A helical minibinder against an algal tRNA-binding domain protein

The site considered here poses a mixed chemical problem. Its strands present nonpolar side chains, L18 and A19, close to the acids E16 and D35, while the neighbouring loops carry P41, V53 and a further acid, D39. Between them lie G37 and G38, which have no side chains to grip and offer a partner little beyond their backbone. A binder must therefore cover greasy surface and answer negative charge within a small area. The target was the tRNA-binding domain-containing protein from Ostreococcus sp. 'lucimarinus', and the binder was a 69-residue helical minibinder. All structures and outcomes described here are computed predictions; nothing was measured.

The target sequence was: MSDDDDDDGAPLCCGEILARVAIDGHDALRLLTIDCGGDAPLKIATNAPNVDVGKKIVVARAGATLRDGTRVTARRVGGVVSEGVVCDSTMVGWSGGGAGTAALLPRDHAVGARAPKTRPRLDGKTTDEGARDAAARETQKAREREEKKAALAAKRAARDAKKAAKKDGES

The starting binder sequence was: SEALRELKERNREWFREVFGMPPSEVPPENVQKIRRFFYRRVRREAARRGVPVSDAEIRAFVDREFARQ

In silico complex, binder last:
């Protein structure tokens, strides 16, 4: 037995949504086809509103144990077999995410890899990239302030020139 | 080769069983992701079975399967 054995079920993992279809008779449910890194995709029914093709989510596969002690098994949901659970942030143990919405992963998180212990940045940027973009945005704001200042000065100069020209044109 | 023909046929059959439709019938909004998934699977199966095939030929096979009539 090792410390890895503290997971007596499958770990929560990254799944990529390949397809999302309606389930007849269940307006809030969607059946997802999800690549979790195995030989075949999983079919998972969910009412999470923020799922769409191309998004990466945290999946609890059959054999996982949720934080409330529930063992995930394949079962029928809305008349279809669901092979897992789409986790929300509270199920993963993240702060800052919403209950009842899918816990999202960034585009570069490897399919089938364990869910990270903390909620990741979703825009695919590293912390350094985010800092550079923030600096670039501050530079752009400074440029816009200077352009606005120059535009106001130009408007004032045009107003003064028009006033002066009107004065000269009076005989 | 016969190994390559068998690889292609096995993967066509697998696709129909897993997705319930041929690749050509996949809704357009889903094609990019499912094509990529299928390509990776075919490549993995070729390696597992020792079938000598290039990435370019695998891509050509997959693209043909997703082509619409």
């Amino acid at each position: 037995m090792s410390d890895d054995d503290d997971d007596d079920g499958a770990p929560l993992c990254c799944g990529e949504i390949l397809a999302r279809v309606a389930i007849d008779g269940h307006d809030a449910l969607r059946l997802l086809t999800i690549d979790c890194g195995g030989d075949a995709p999983l079919k998972i029914a969910t009412n999470a509103p923020n799922v769409d093709v191309g998004k990466k989510i945290v999946v609890a596969r059959a054999g996982a144990t949720l934080r409330d002690g529930t063992r995930v098994t394949a079962r029928r949901v809305g008349g279809v077999v669901s092979e897992g659970v789409v986790c929300d942030s509270t199920m993963v143990g993240w702060s800052g995410g919403g209950a009842g919405t899918a816990a999202l992963l960034p585009r570069d998180h490897a399919v089938g890899a364990r869910a990270p212990k903390t909620r990741p940045r979703l825009d695919g940027k590293t912390t350094d990239e985010g800092a550079r973009d923030a600096a670039a945005r501050e530079t752009q704001k400074a440029r816009e302030r200077e352009e606005k200042k120059a535009a106001l000065a130009a408007k004032r100069a045009a107003r003064d020139a028009k006033k002066a020209a009107k004065k000269d044109g009076e005989s | 080769s016969e190994a390559l023909r068998e690889l292609k046929e096995r993967n066509r059959e697998w696709f129909r069983e897993v997705f319930g439709m041929p690749p050509s019938e996949v809704p357009p909004e889903n094609v990019q992701k499912i094509r990529r998934f299928f390509y990776r699977r075919v490549r993995r199966e070729a390696a597992r079975r020792g079938v000598p095939v290039s990435d370019a030929e695998i891509r050509a096979f997959v693209d043909r399967e997703f082509a619409r009539q």

The starting binder had no confidently modelled pose, so the contacts of its residues could not be stated. Each design below was compared with the best one so far, called the working design.

The first design combined W14F, on binder helix 1, with E45Q, on helix 2. What W14 and E45 had touched was unknown. The pair ranked better than the start and became the working design. F14 now lay against the target's A40 and P41, while Q45 came only marginally near D39. Removing a negative charge near that acid may have helped, but the two substitutions were not separated.

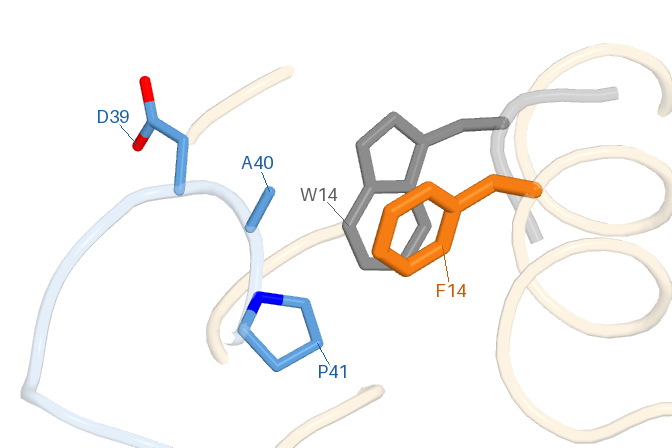
Close-up of W14F, with the old side chain in gray, the new one in orange and target residues D39, A40 and P41 in blue. The close-ups each come from a single predicted structure, whose polar contacts are dashed; the text goes by what most predictions agree on, which may be fewer bonds.

The next design carried F37L alone. In the working design, F37, on helix 2, was packed against the target's L18, D35 and P41. The substitution ranked far worse, and the working design was retained. No reliable pose remained from which to read the contacts of L37. Leucine is nonpolar too, so the loss probably reflects the missing aromatic ring.

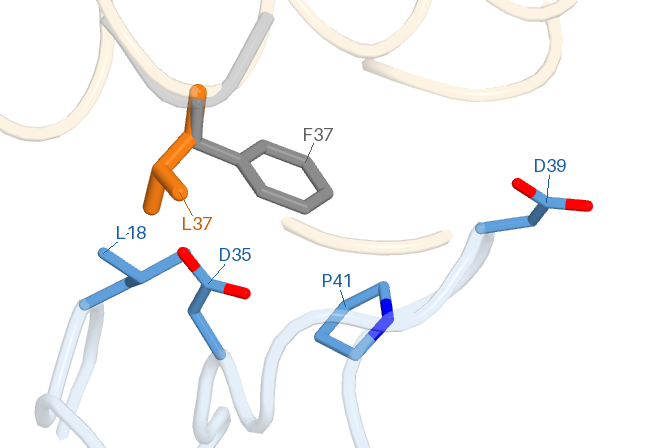
Close-up of F37L, the variant laid onto the earlier design's pose, with target residues L18, D35, D39 and P41.

F37D/R44D/Q45R changed three helix 2 positions. F37 made the packing just described, R44 formed a salt bridge with D39 and hydrogen bonds to the backbone of G37 and G38, and Q45 sat at the edge of D39. This design underperformed the working design in silico and was set aside. The binder adopted a different pose, in which D37 and D44 had no steady partner, although R45 gained a salt bridge with D35 and a hydrogen bond to the backbone of G38. Two new acids facing an acidic site are a likely cause, though the effects were not isolated.

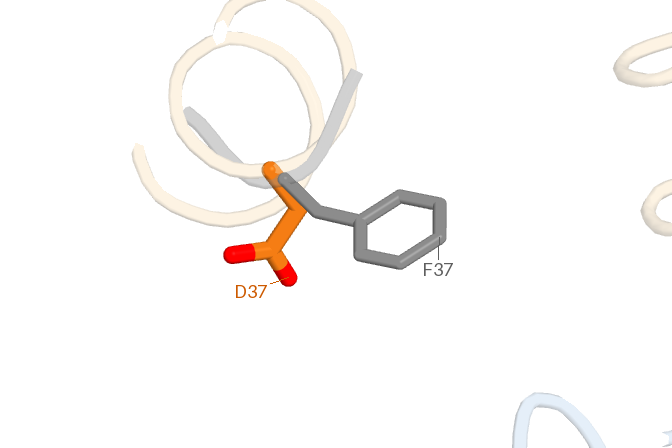
Close-up of F37D, the old binder laid onto the new pose, with no target residue close enough to be drawn.

F19Y/R41K/R44E followed. F19, on helix 1, packed against L18, A19 and T33; R41 hydrogen-bonded to the backbone of D39; and R44 held D39 and the glycine backbone as before. Predicted affinity fell sharply, so the working design stood. With no confident pose, the new contacts were unknown. Reversing the charge at position 44 near D39 is a plausible contributor, but any of the three could have mattered.

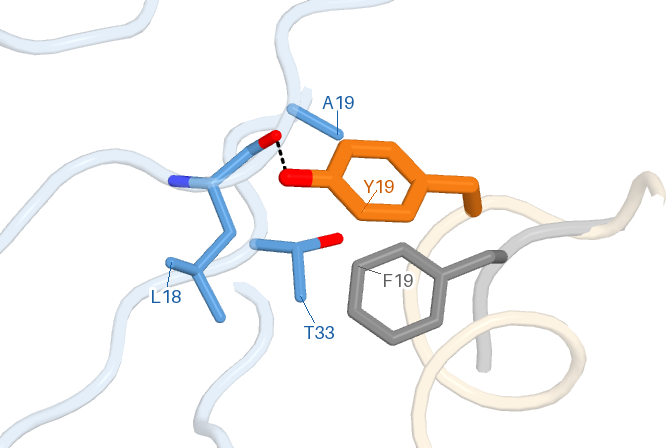
Close-up of F19Y, with target residues L18, A19 and T33.

K33L was tested alone. K33, on helix 2, had rested against the target's E16 and G54. The modelled interface improved by a large margin, and K33L was carried forward. L33 packed against E16 and L18, while R40 lost its contacts with G37 and the backbone of G38. The likely gain was a nonpolar side chain meeting the nonpolar L18.

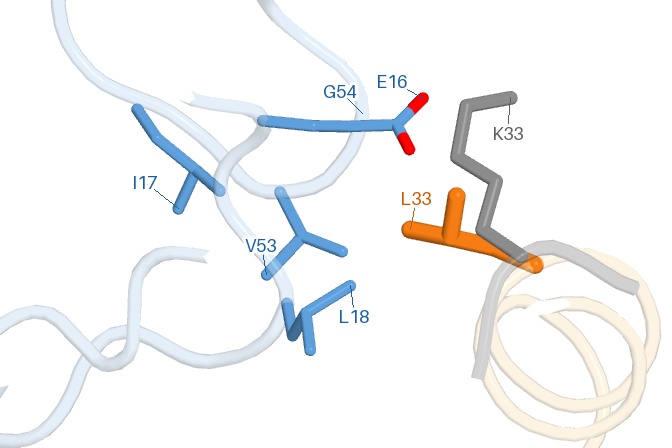
Close-up of K33L, with target residues E16, I17, L18, V53 and G54.

F14L/V18I/F37D then altered both helices. F14 covered A40 and P41; V18 packed on P41 while its backbone hydrogen-bonded to K43; and F37 still packed on L18, D35 and P41. The combination ranked far worse and was not kept. It yielded no confident pose. An acid replacing F37 beside D35 probably contributed, but the shares of the three substitutions remain unknown.

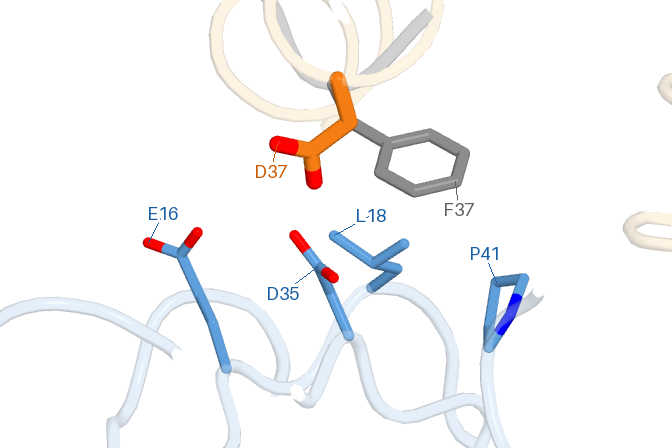
Close-up of F37D, the variant laid onto the earlier design's pose, with target residues E16, L18, D35 and P41.

F14I/F19L replaced two helix 1 aromatics, one resting on A40 and P41, the other on L18. Predicted affinity dropped heavily, leaving the working design in place. Again the pose was not confident. Both replacements were nonpolar, so the loss of aromatic rings is the likelier explanation, without showing which ring mattered more.

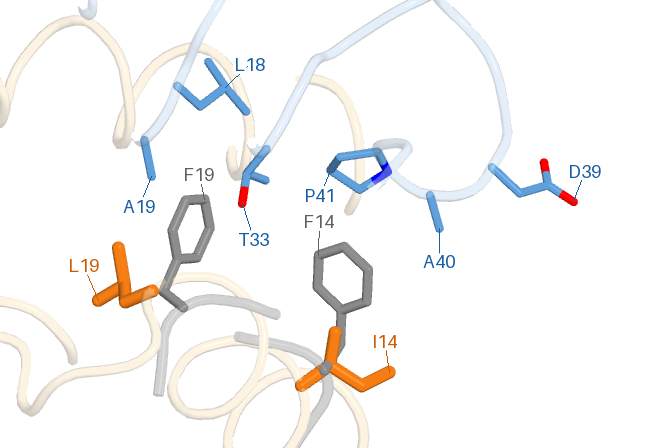
Close-up of F14I and F19L, the variant laid onto the earlier design's pose, with target residues L18, A19, T33, D39, A40 and P41.

I34V/R40Q affected a residue only grazing L18 and an arginine in a salt bridge with D35. The design ranked about level with the working design, which was kept. V34 still grazed L18, Q40 found no steady partner, and F19 additionally packed on T33. The contacts do not settle why losing the salt bridge carried so little predicted cost.

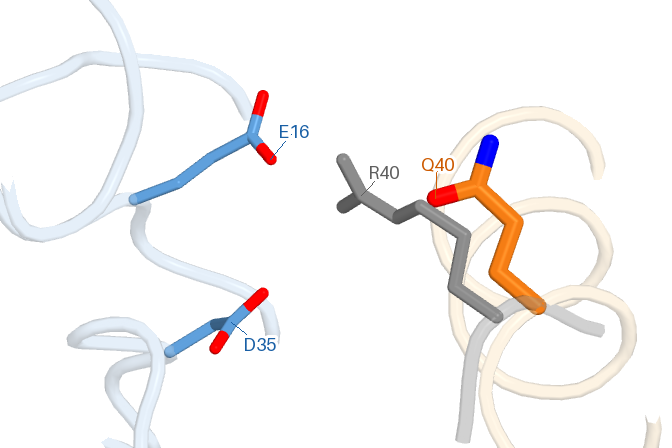
Close-up of R40Q, with target residues E16 and D35.

R36H/R44H exchanged two helix 2 arginines. R36 had paired with E16, and R44 had hydrogen-bonded to the backbone of G38. Predicted affinity was essentially unchanged, and the working design remained. H36 had no steady contact and H44 was only loosely near D39. Neither lost interaction therefore appeared indispensable in this setting.

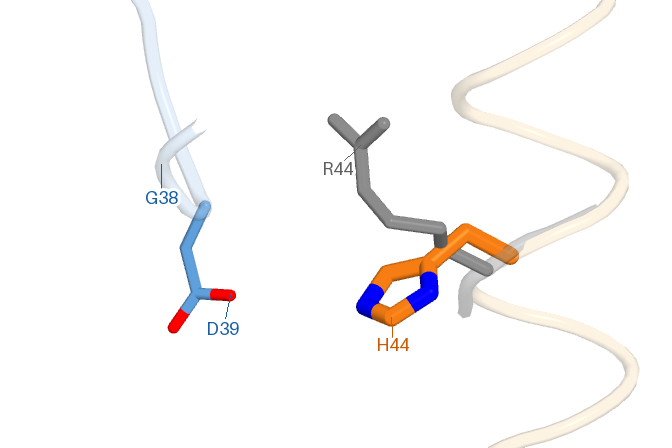
Close-up of R44H, with target residues G38 and D39.

F14L/F37Y/R41L touched three contact positions: F14 on A40 and P41, F37 on L18, D35 and P41, and R41 at the backbone of D39. The design ranked far worse and was dropped. L14 kept only A40, Y37 kept all of F37's packing, and L41 lay loosely by G38 and D39. R40 gained a salt bridge with E16, while R44 gained one with D35 and packed on G37. These gains did not compensate; losing the polar reach of R41 may be part of the reason.

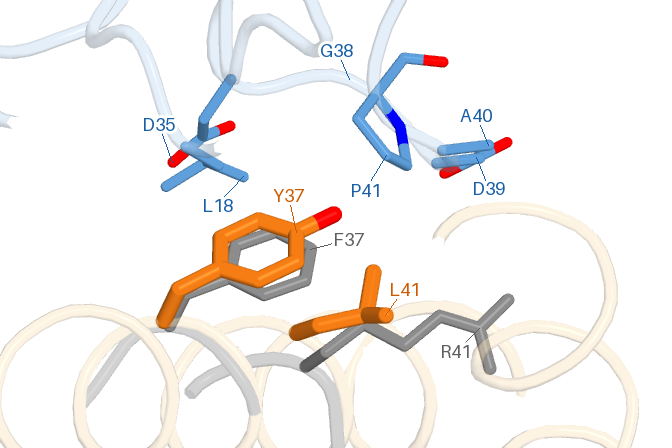
Close-up of F37Y and R41L, with target residues L18, D35, G38, D39, A40 and P41.

L33V/R44N/V62I came next. L33 packed on E16 and L18, R44 hydrogen-bonded to the backbone of G38, and V62, on helix 3, had no steady target contact. The modelled interface improved, and all three substitutions entered the working design. V33 kept both of its predecessor's contacts, whereas N44 and I62 had none. I34 now packed on L18, and R40 regained G37 and the backbone of G38. These gains may explain the result, but no single substitution can be credited.

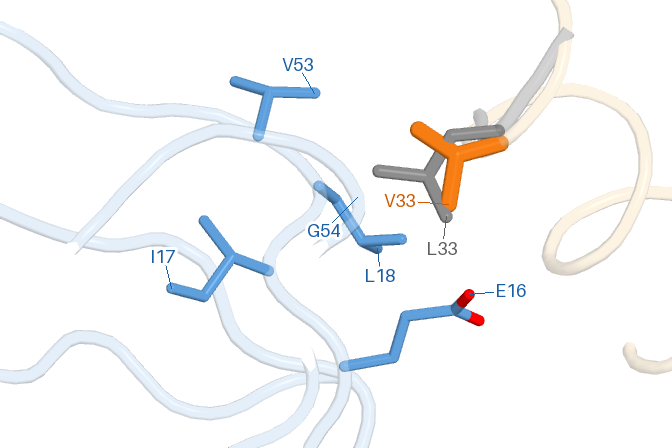
Close-up of L33V, the old binder laid onto the new pose, with target residues E16, I17, L18, V53 and G54.

N30Q/V33K/N44R involved N30, which packed on V53, V33, which packed on E16 and L18, and the contact-free N44. The design ranked worse and was not adopted. Q30 stayed on V53, K33 formed a salt bridge with E16 and packed on it and G54, and R44 reached the backbone of G37. F37 gained A40, but Q45 lost its hydrogen bond to D39. K33's departure from nonpolar L18 is a probable factor, despite the new salt bridge.

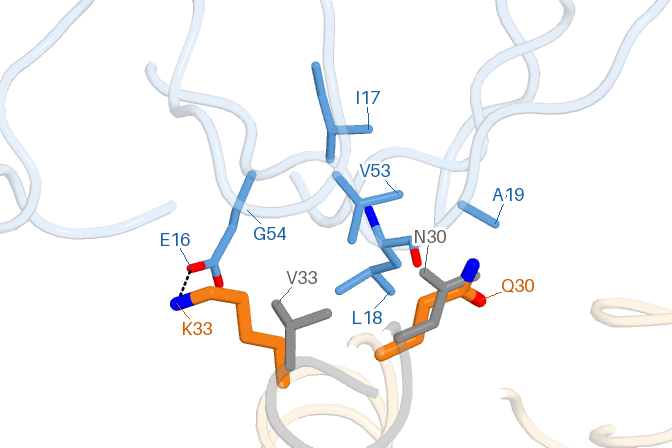
Close-up of V33K and N30Q, with target residues E16, I17, L18, A19, V53 and G54.

Q45H, alone, replaced the glutamine hydrogen-bonded to D39. It ranked about the same, so the working design was unchanged. H45 had no steady contact with the target, which suggests that the lost hydrogen bond contributed little to predicted affinity.

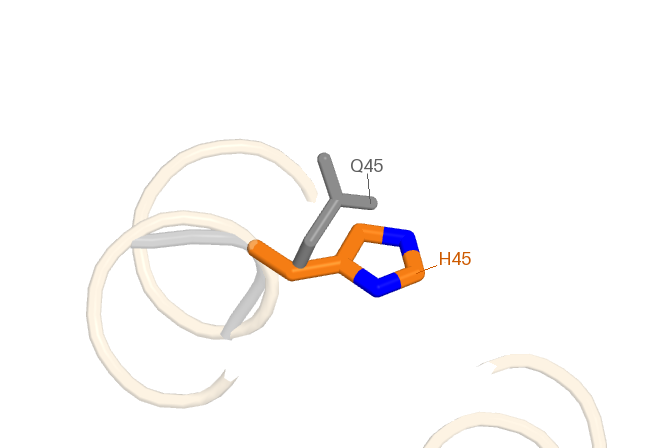
Close-up of Q45H, the old binder laid onto the new pose, with no target residue close enough to be drawn.

F37I/R40K paired the aromatic on L18, D35 and P41 with the arginine that bridged to D35, packed on G37 and bonded to the backbone of G38. The design fell far behind in silico and was rejected. No confident pose was available. Since lysine retained the positive charge, loss of the ring at position 37 is the stronger suspect, though not an isolated one.

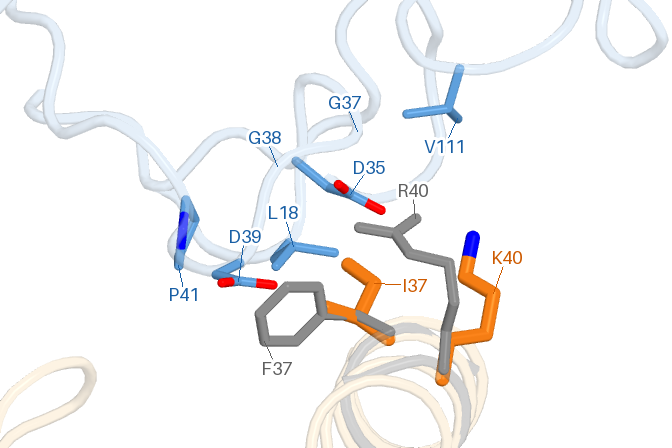
Close-up of F37I and R40K, the variant laid onto the earlier design's pose, with target residues L18, D35, G37, G38, D39, P41 and V111.

R36K/R48N changed two arginines, one in a salt bridge with E16 and the other with D39. Predicted affinity held steady, and the working design was kept. K36 preserved the bridge to E16 but lay near the like-charged K56 of the target; N48 had no steady contact. N30 gained a hydrogen bond to the backbone of L18, which may have offset some of the loss.

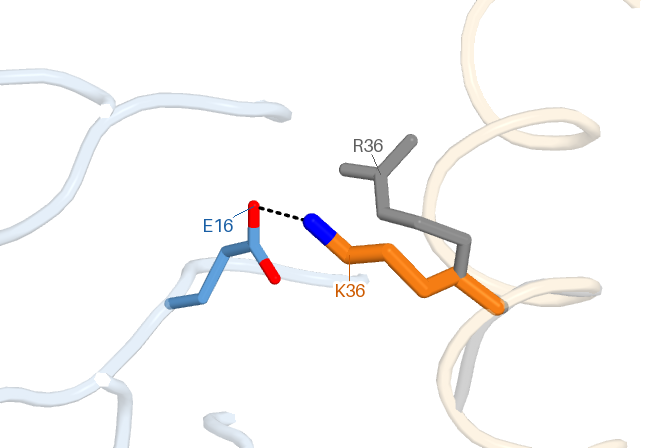
Close-up of R36K, with target residue E16.

V33P, tested alone, replaced the valine packed on E16 and L18. The result was again a near tie, and the working design stayed. P33 kept those contacts and added G54. N30 hydrogen-bonded to the backbone of L18, and F37 also packed on D39 and A40. Conserved nonpolar contact may explain the tie, but the extra contacts brought no clear predicted gain.

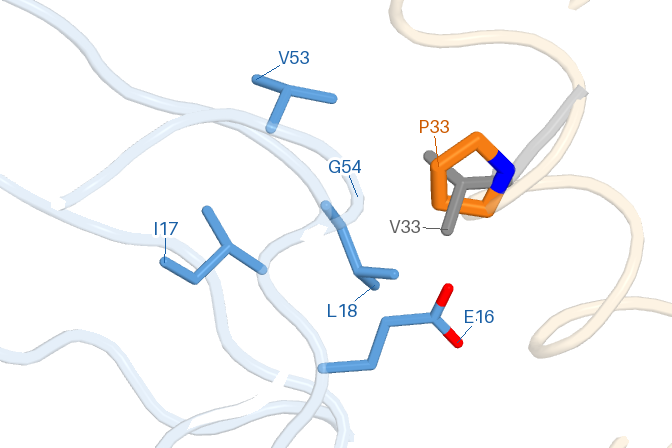
Close-up of V33P, with target residues E16, I17, L18, V53 and G54.

V33F/R41Q/R48L altered V33, again on E16 and L18, R41, which packed on D39 and hydrogen-bonded to its backbone, and R48, in a salt bridge with D39. The design ranked far worse and was not kept. F33 shifted to V53 and G54, Q41 was left at the fringe of D39, and L48 had no steady contact. R40 lost G37 and the backbone of G38, and Q45 lost D39. The bulk of F33 may have disturbed the fit, but the three effects cannot be separated.

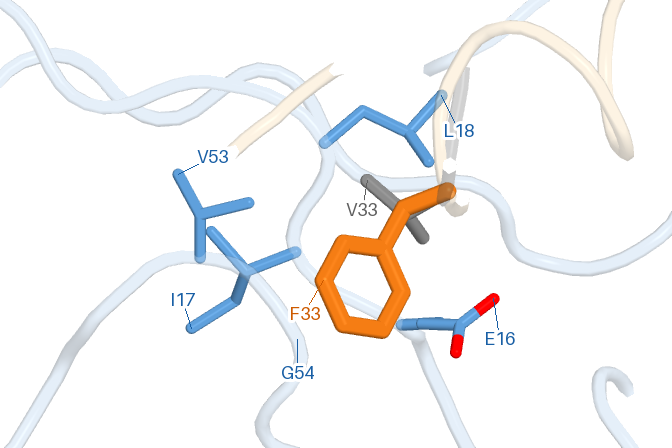
Close-up of V33F, with target residues E16, I17, L18, V53 and G54.

The best design overall was thus the one established by L33V/R44N/V62I. Relative to the start it carried W14F, K33V, R44N, E45Q and V62I, and it ranked far better, with a confidently modelled interface.

The final binder sequence was: SEALRELKERNREFFREVFGMPPSEVPPENVQVIRRFFYRRVRNQAARRGVPVSDAEIRAFIDREFARQ

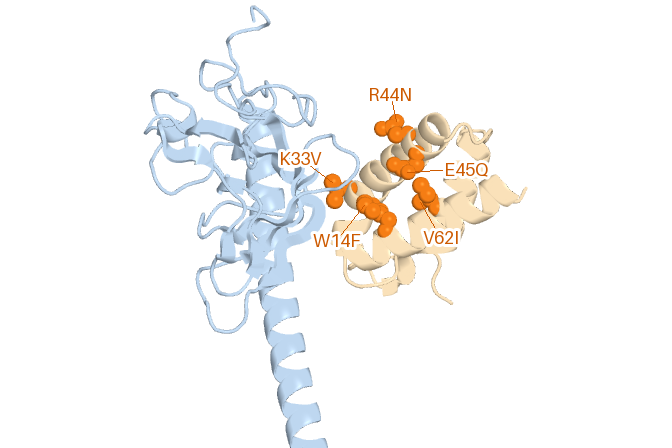
The whole final complex, with the target in pale blue, the binder in pale orange and the side chains that differ from the start as orange spheres.

Taken together, the predictions favored a binder that set aromatic and small nonpolar side chains against the target's greasy surface and ringed them with arginines. F37 carried the clearest demand: leucine alone was heavily penalized, and every other replacement there belonged to a losing combination. Phenylalanine also appeared best at positions 14 and 19, although its replacements there were never tested singly. Position 33 favored a compact nonpolar residue beside L18; leucine clearly surpassed lysine, and valine and proline ranked alike, while phenylalanine appeared only in a poor combination. R41, at D39, was best left alone, since all its replacements coincided with large losses, always alongside other changes. R36, R40, Q45 and R48 made sensible polar contacts with the acids, yet each tolerated at least one substitution with little predicted change. At position 44, arginine was dispensable, but acids were best avoided there and at position 37, facing D35 and D39.